User: What surface does this antibody Fv cover on its target, an Sm domain-containing protein from unclassified Candidatus Bathyarchaeota?

Target: MLRLAAVAGRRFFEELGQLINKTVQVEDSEGKVLEGVLLGYDANSMSICLGDVKGEKGTKVHRVFVYGSTIARISASERPFNLEGLAERLERVFPNMVRLYADAGIIVVMDKIRVNESGIVEGSGPAADRVRDIYERFISETA

Starting design: VH: QVQLVQSGAEVKKPGSSVKVSCKASGGTFNVDTIHWVRQAPGQGLEWIGRILLIFDDTNYNQKFKGRATITADKSTSTAYMELSSLRSEDTAVYYCARVVYKWPYSTAYWGQGTLVTVSS VL: QIQLTQSPSSLSASVGDRVTITCSASSSDIYIYWYQQKPGKAPKAWIYYTNKLQSGVPSRFSGSGSGTDYTLTISSLQPEDFATYYCQQMYERPSTFGGGTKVEIK

Structure prediction before any mutation:
């Protein structure tokens, strides 16, 4: 059976799927680059749908479908979540209790409350509630 | 003072395994991260993997998938890296590095290195 | 995985020169760590979180960068600064190092 090929294909489409609703750059076989929001893809043809594509002379194109046979490269340029900024906010409330594990993309508060770009992933109680409030305020101010 | 003392140099034959130890002193071992990095003679640094001790979480460079195993014994504050199916290209100095994360600081303390020579 | 390309691979400079080492990443907006290594010695942590100096690192060193381009700068090179400098990213797995930049006496 083709289990190894299925696992490899799953990772490829898992990574591509994470780019849905994010700004990407698509380079075609002639070197032309389009930038827009990735709305979807067809796994069989590798064709993609982009939204809000920057057109010539500053116009916006609502939808652009790019045939997979013409795609050389898809790149994502969106900024990573500002974990450093969040860690600074948390340090002011929890002095000497904040660790930013950069290699894991995780902030730990009081050695037990685990926070990433999606919010609290582990921890409960009043301290975790304060962390949640800080996180939510942080994302609303930086959105 | 934070210190890391690694096990001594080893000479190994191709196809065998090596297990390098890294004993930490000072600081709070259980909340740190232990990285393993190697440097072949005259070459740059190559990351092997790490263990995030607060969660017992390991992560490996895929180049070493299936050959490298990183473990730790919290009771002795000792980390281990085992590399199996050795070949001559694995000849290198193997370093452990203890990364201490305490916002706003991040620092790394390196062991002295362990020379592993793989030759027939 | 994120590739880090250091340039130059080596350079020769005189005491007092301004030296700039670059580290280009294949992905944008990451954290870069810098290490100094002298021959026969383990690397030393030098700069963390792109631009913060480790304790004891002279103020003539600075780190900067954003997007895909990061730099280590020595404003006035001193004799003790002759070493190999490595950049590292730990933001995505696997963690990767640049190829190193050897700073030599001219």
């Amino acid at each position: 059976m083709l289990r190894l090929a299925a696992v490899a294909g799953r990772r490829f489409f898992e990574e591509l799927g994470q780019l849905i609703n994010k700004t990407v750059q698509v380079e075609d076989s002639e070197g032309k680059v389009l930038e827009g929001v990735l709305l979807g893809y067809d796994a069989n043809s590798m064709s993609i749908c982009l939204g809000d594509v920057k057109g010539e002379k500053g116009t916006k194109v609502h939808r652009v479908f790019v045939y997979g046979s013409t795609i050389a490269r898809i790149s994502a340029s969106e900024r990573p979540f500002n974990l450093e900024g969040l860690a600074e906010r948390l340090e002011r409330v929890f002095p000497n209790m904040v660790r930013l594990y950069a290699d894991a993309g995780i902030i730990v508060v009081m050695d037990k409350i685990r926070v990433n770009e999606s919010g609290i992933v582990e921890g409960s109680g009043p301290a975790a509630d304060r962390v949640r409030d800080i996180y939510e305020r942080f994302i609303s101010e930086t959105a | 003072q934070v210190q890391l003392v690694q096990s001594g140099a080893e000479v190994k034959k191709p196809g065998s395994s090596v297990k390098v130890s890294c004993k930490a002193s000072g600081g709070t071992f259980n909340v740190d991260t232990i990285h393993w990095v190697r440097q072949a003679p005259g070459q740059g640094l190559e990351w092997i993997g790490r263990i995030l001790l607060i969660f017992d979480d390991t992560n490996y460079n895929q180049k070493f998938k299936g050959r490298a195993t990183i473990t730790a014994d919290k009771s002795t504050s000792t980390a281990y890296m085992e590399l199996s199916s050795l070949r001559s290209e694995d000849t290198a100095v193997y370093y452990c590095a203890r990364v201490v994360y305490k916002w706003p600081y991040s620092t790394a303390y390196w062991g002295q290195g362990t020379l592993v020579t793989v030759s027939s | 995985q994120i590739q880090l390309t250091q340039s130059p691979s080596s350079l020769s400079a005189s005491v007092g020169d301004r030296v700039t080492i670059t580290c280009s990443a294949s992905s944008s907006d990451i954290y870069i760590y810098w290490y100094q290594q002298k021959p026969g010695k383990a690397p030393k942590a030098w700069i963390y979180y792109t631009n913060k100096l480790q304790s004891g690192v002279p103020s003539r060193f600075s780190g900067s960068g954003s997007g895909t381009d990061y730099t280590l700068t020595i404003s006035s090179l001193q004799p003790e600064d002759f070493a190999t400098y490595y950049c590292q990213q730990m933001y995505e797995r696997p963690s990767t190092f640049g190829g190193g930049t050897k700073v030599e006496i001219k």

Reply: It covers strands bearing hydrophobic and basic side chains, plus neighbouring helices rich in acidic ones. All structures and binding effects here are a prediction model's judgements, not measurements. Numbering is sequential along each chain, and binder residues are marked VH or VL. Each round is compared with the parent sequence, the best design so far.

User: What does VH F55R do?

Reply: VH F55, in CDR-H2, rests against target V108 and R114. The mutant is less likely to bind, by the model. It has no reliable pose, but a positive charge plausibly suits neither neighbour.

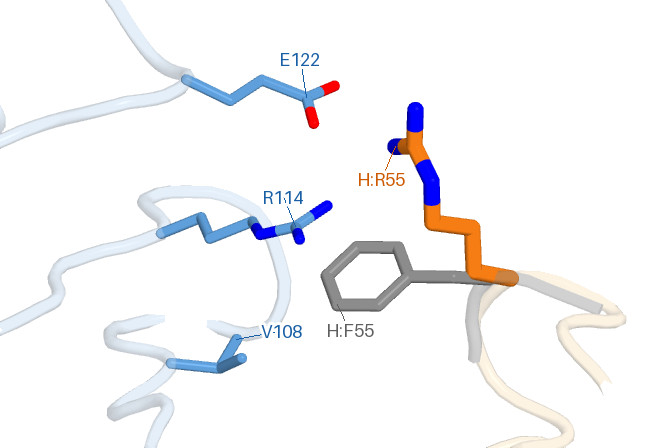
VH F55R is overlaid on the parent pose near target V108, R114 and E122, with the old side chain gray, the new one orange and target residues blue. These views use one predicted model apiece and draw its polar contacts as dashes; the text goes by what most predictions agree on, which may be fewer bonds.

User: And VH F55I?

Reply: Replacing the same ring beside target V108 and R114, it makes the modelled interaction much stronger and enters the parent sequence. Isoleucine meets target I106 and R114, and the pose shifts: VH V31 reaches target D111, VH K102 nears target R99, and VL loses contacts with target R79 and P80. A smaller, branched hydrophobe may let the Fv settle better.

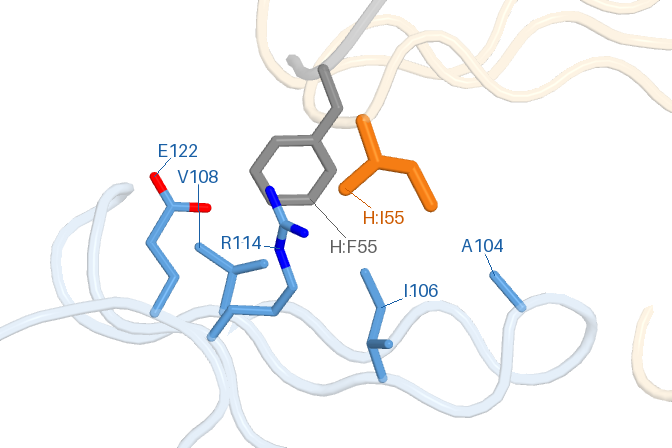
VH F55I is shown with target I106, V108 and R114.

User: What about VH V31K/VL Y91Q?

Reply: VH V31, in CDR-H1, touches target R99 and D111, and its backbone hydrogen-bonds to target Y101. VL Y91, in CDR-L3, touches target A102. The pair underperforms badly in silico. The lysine forms a salt bridge with target D111 but sits near positive R99, while the glutamine contacts target P80. Repulsion or the lost ring could each contribute.

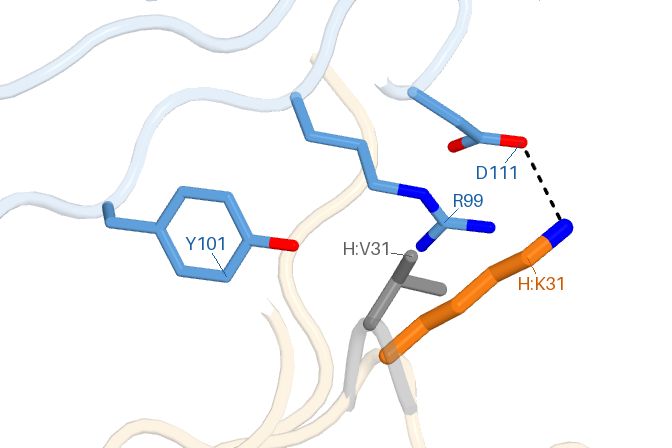
VH V31K appears beside target R99, Y101 and D111.

User: How does VH Y101N/K102P fare?

Reply: In CDR-H3, VH Y101 lies against target Y101 and makes a backbone hydrogen bond to target R99, while VH K102 bonds to the backbone of target N96. The modelled interface deteriorates. Asparagine bonds to the backbone of target L100, and proline only grazes target V98 and R99, probably too little to replace the lost packing.

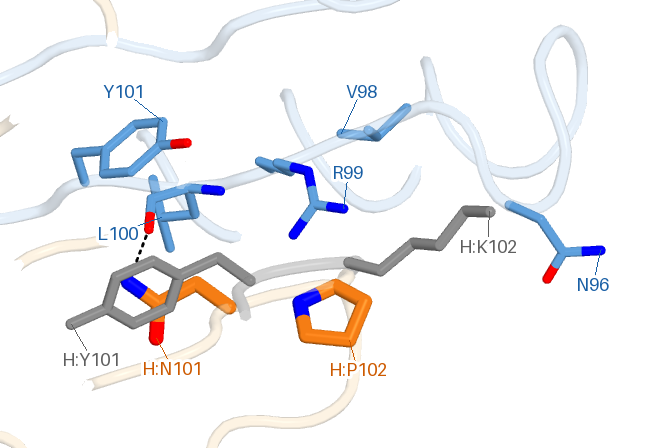
VH Y101N/K102P is drawn with target N96, R99, L100 and Y101.

User: What happens with VL Y31R?

Reply: VL Y31, in CDR-L1, leans on target E84. The mutation is predicted to be advantageous and is carried forward. Arginine keeps that contact and adds a salt bridge, so matching the helix's negative charge is the likely benefit.

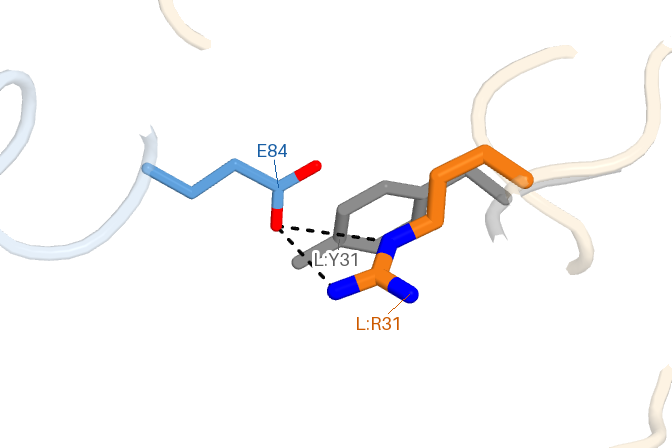
VL Y31R is shown next to target E84.

User: And VL Y91F/R93H?

Reply: VL Y91 touches target A102, and VL R93 lies against target D103, hydrogen-bonding to its backbone. The modelled interaction gets much weaker. Histidine keeps both contacts, while phenylalanine only brushes target A102 and D103. Losing the hydroxyl, or the positive charge beside an acid, may matter, but this round cannot separate them.

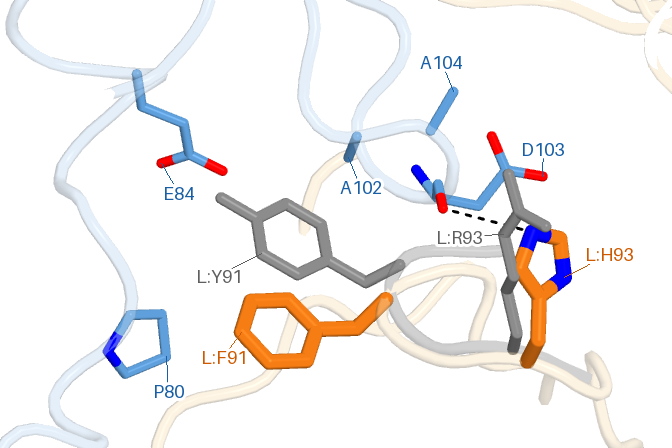
VL Y91F/R93H appears with target E84, A102 and D103.

User: What comes of VH R50K/K102F?

Reply: VH R50, in CDR-H2, forms a salt bridge with target D103, and VH K102 touches target N96 near R99. By the model, this variant is far less likely to bind. Lysine keeps the bridge, VL R93 adds another, and phenylalanine contacts target N96 and R99. VH I54 leaves target Y101, but the contacts do not readily explain so large a drop.

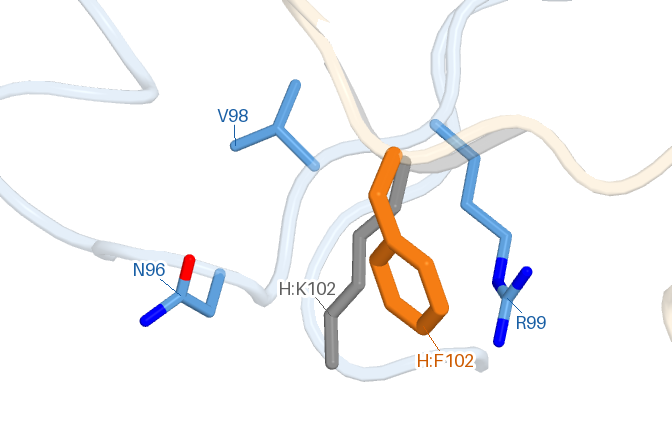
VH K102F is shown near target N96, V98 and R99, with the parent overlaid on the new pose.

User: What about VH W103E?

Reply: This CDR-H3 tryptophan nestles among target E84, A87, E88, E91, V98 and L100, pairing backbones with V98. The mutation is predicted to be severely damaging, and no dependable pose emerges. Glutamate probably sacrifices broad packing between helix and strand while bringing negative charge to an acidic patch.

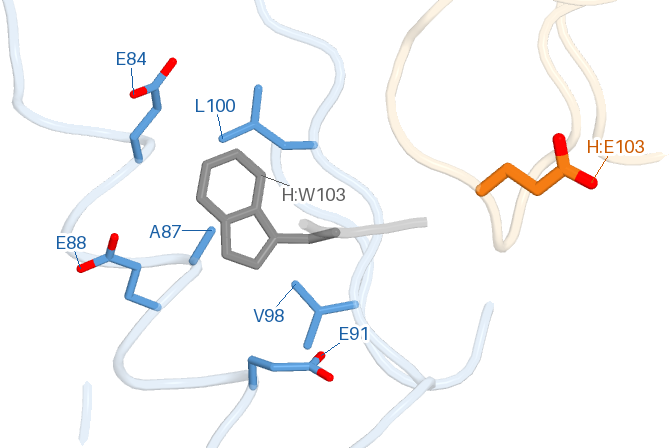
VH W103E is overlaid on the parent pose among target E84, A87, E88, E91, V98 and L100.

User: And VH I55F?

Reply: VH I55 contacts target I106 and R114. Restoring phenylalanine greatly underperforms in silico. The ring keeps both neighbours and adds target V108, which suggests that shape matters more here than touching additional residues.

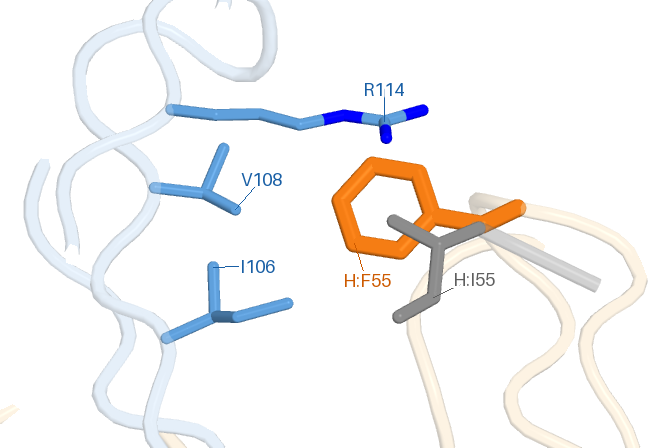
VH I55F is drawn beside target I106, V108 and R114.

User: What does VH V31K do alone?

Reply: The valine still touches target R99 and D111, with its backbone bonded to target Y101. The modelled interaction gets weaker. Lysine preserves these contacts and bridges to target D111, but repulsion from target R99 may outweigh that. The earlier pair fell further, hinting that VL Y91Q also hurts, although the parent sequence differs.

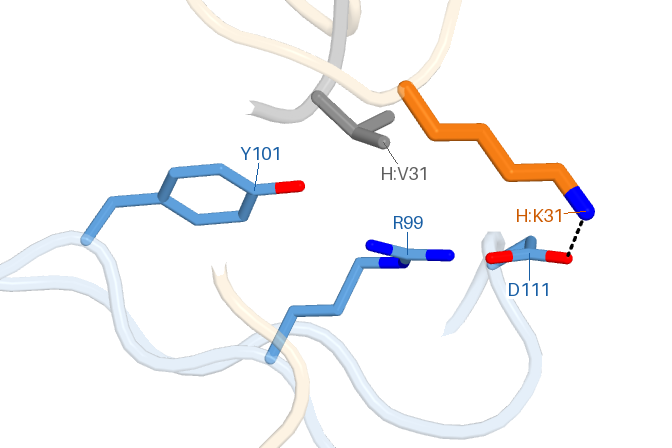
VH V31K is shown with target R99, Y101 and D111.

User: How about VH T33P/Y101L?

Reply: VH T33, in CDR-H1, skims target Y101, while VH Y101 rests on that ring and has its backbone bond to target R99. The modelled interface improves, and both mutations join the parent sequence. Proline remains peripheral, and leucine keeps the packing without the bond. VH D32 gains a salt bridge with target R99, VH K102 bonds to the backbone of target N96, and VH I54 leaves target V108. The loops may settle more favourably, but neither mutation can be credited alone.

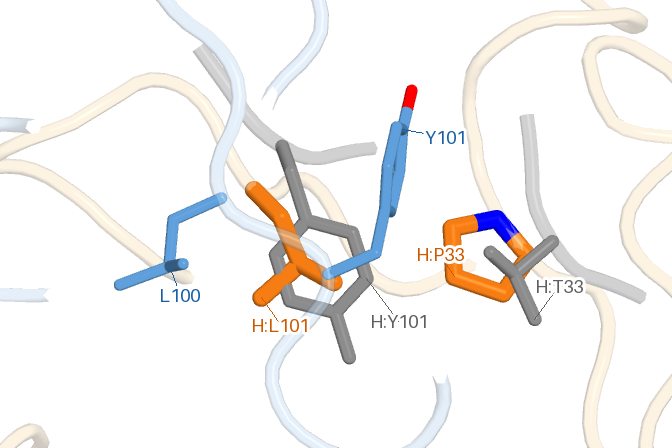
VH T33P/Y101L appears near target L100 and Y101.

User: And VH T28Y/R50K?

Reply: VH T28, in CDR-H1, hardly reaches target R99, and VH R50 pairs with target D103. The mutations are predicted to be tolerated, with little change, so the parent sequence stays. Tyrosine remains marginal and lysine keeps the bridge. Target D103 also gains VL R93 as a salt-bridge partner and VH D57 as a like-charged neighbour, while VH P104 meets target E91. Lysine thus seems adequate, casting suspicion on VH K102F in the earlier pair without proving it responsible.

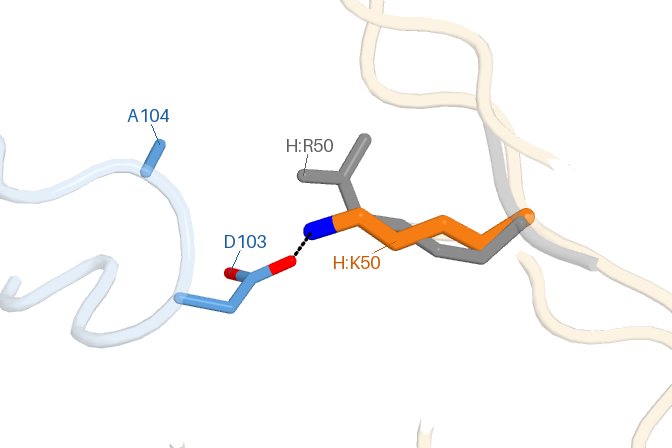
VH R50K is shown beside target D103 and A104.

User: What happens with VH R50P/I54F?

Reply: VH R50 bridges to target D103, while VH I54 touches target Y101 and D111 and makes a backbone hydrogen bond to target R114. The modelled interface deteriorates sharply. Proline makes no consistent contact, and phenylalanine lies against target V108, D111 and K112. VL Y91 loses target E84 and A102, though VH P33 meets target Y101 and VL R93 bridges to target D103. The missing VH charge, a distorted loop or the bulkier ring could be responsible.

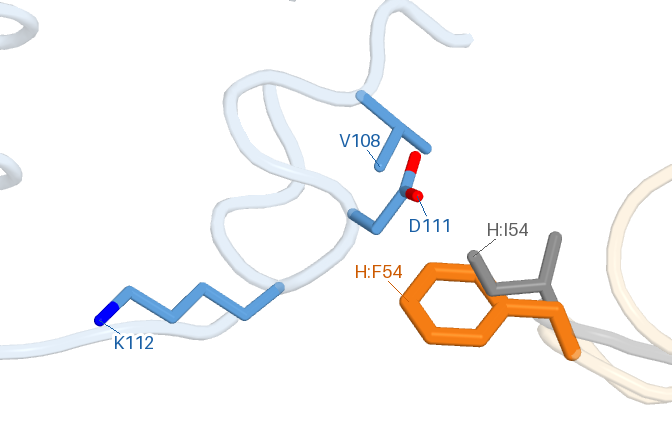
VH I54F is drawn near target V108, D111 and K112, with the parent overlaid on the new pose.

User: And VH R50V?

Reply: This changes only the arginine paired with target D103. The variant is much less likely to bind, by the model, and cannot be placed with confidence. Together with the lysine and proline variants, this suggests the position needs a long, positive side chain.

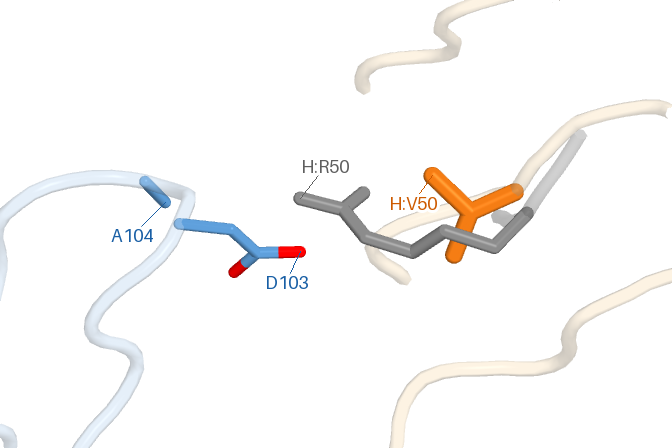
VH R50V appears with target D103 and A104.

User: Which design comes out best overall?

Reply: The one carrying VH T33P/F55I/Y101L and VL Y31R. It far outperforms the start in silico, with a confidently predicted interface.

Final design: VH: QVQLVQSGAEVKKPGSSVKVSCKASGGTFNVDPIHWVRQAPGQGLEWIGRILLIIDDTNYNQKFKGRATITADKSTSTAYMELSSLRSEDTAVYYCARVVLKWPYSTAYWGQGTLVTVSS VL: QIQLTQSPSSLSASVGDRVTITCSASSSDIRIYWYQQKPGKAPKAWIYYTNKLQSGVPSRFSGSGSGTDYTLTISSLQPEDFATYYCQQMYERPSTFGGGTKVEIK

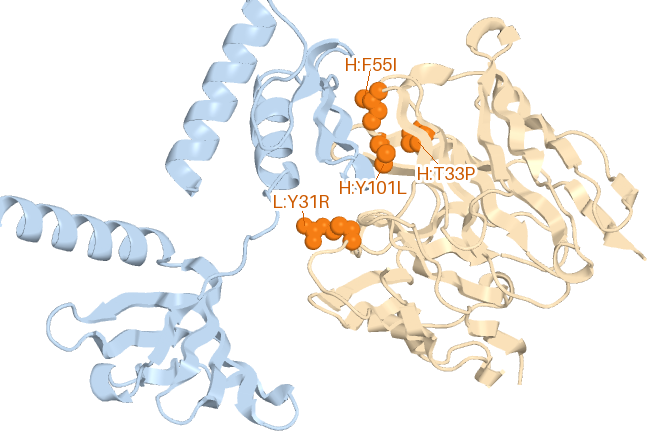
The whole complex shows the target in pale blue and the binder in pale orange, with side chains that differ from the start as orange spheres.

User: What does this target want from a binder?

Reply: The predictions favor hydrophobic packing flanked by matched charges. Tryptophan at VH 103 spans helix and strand, and isoleucine at VH 55 suits target I106 and R114. VH L52, I54 and L101 gather around target Y101, though VH L101 is supported only together with VH P33. Target D103 calls for arginine or perhaps lysine at VH 50, and target E84 for arginine at VL 31, while VH D32 pairs with target R99. Keeping VH K102, VL Y91 and VL R93 looks prudent, on evidence from paired mutations only.

The predictions argue against glutamate at VH 103, phenylalanine or arginine at VH 55, and losing the charge at VH 50. They also disfavor lysine at VH 31, where a new salt bridge comes with a like charge close by.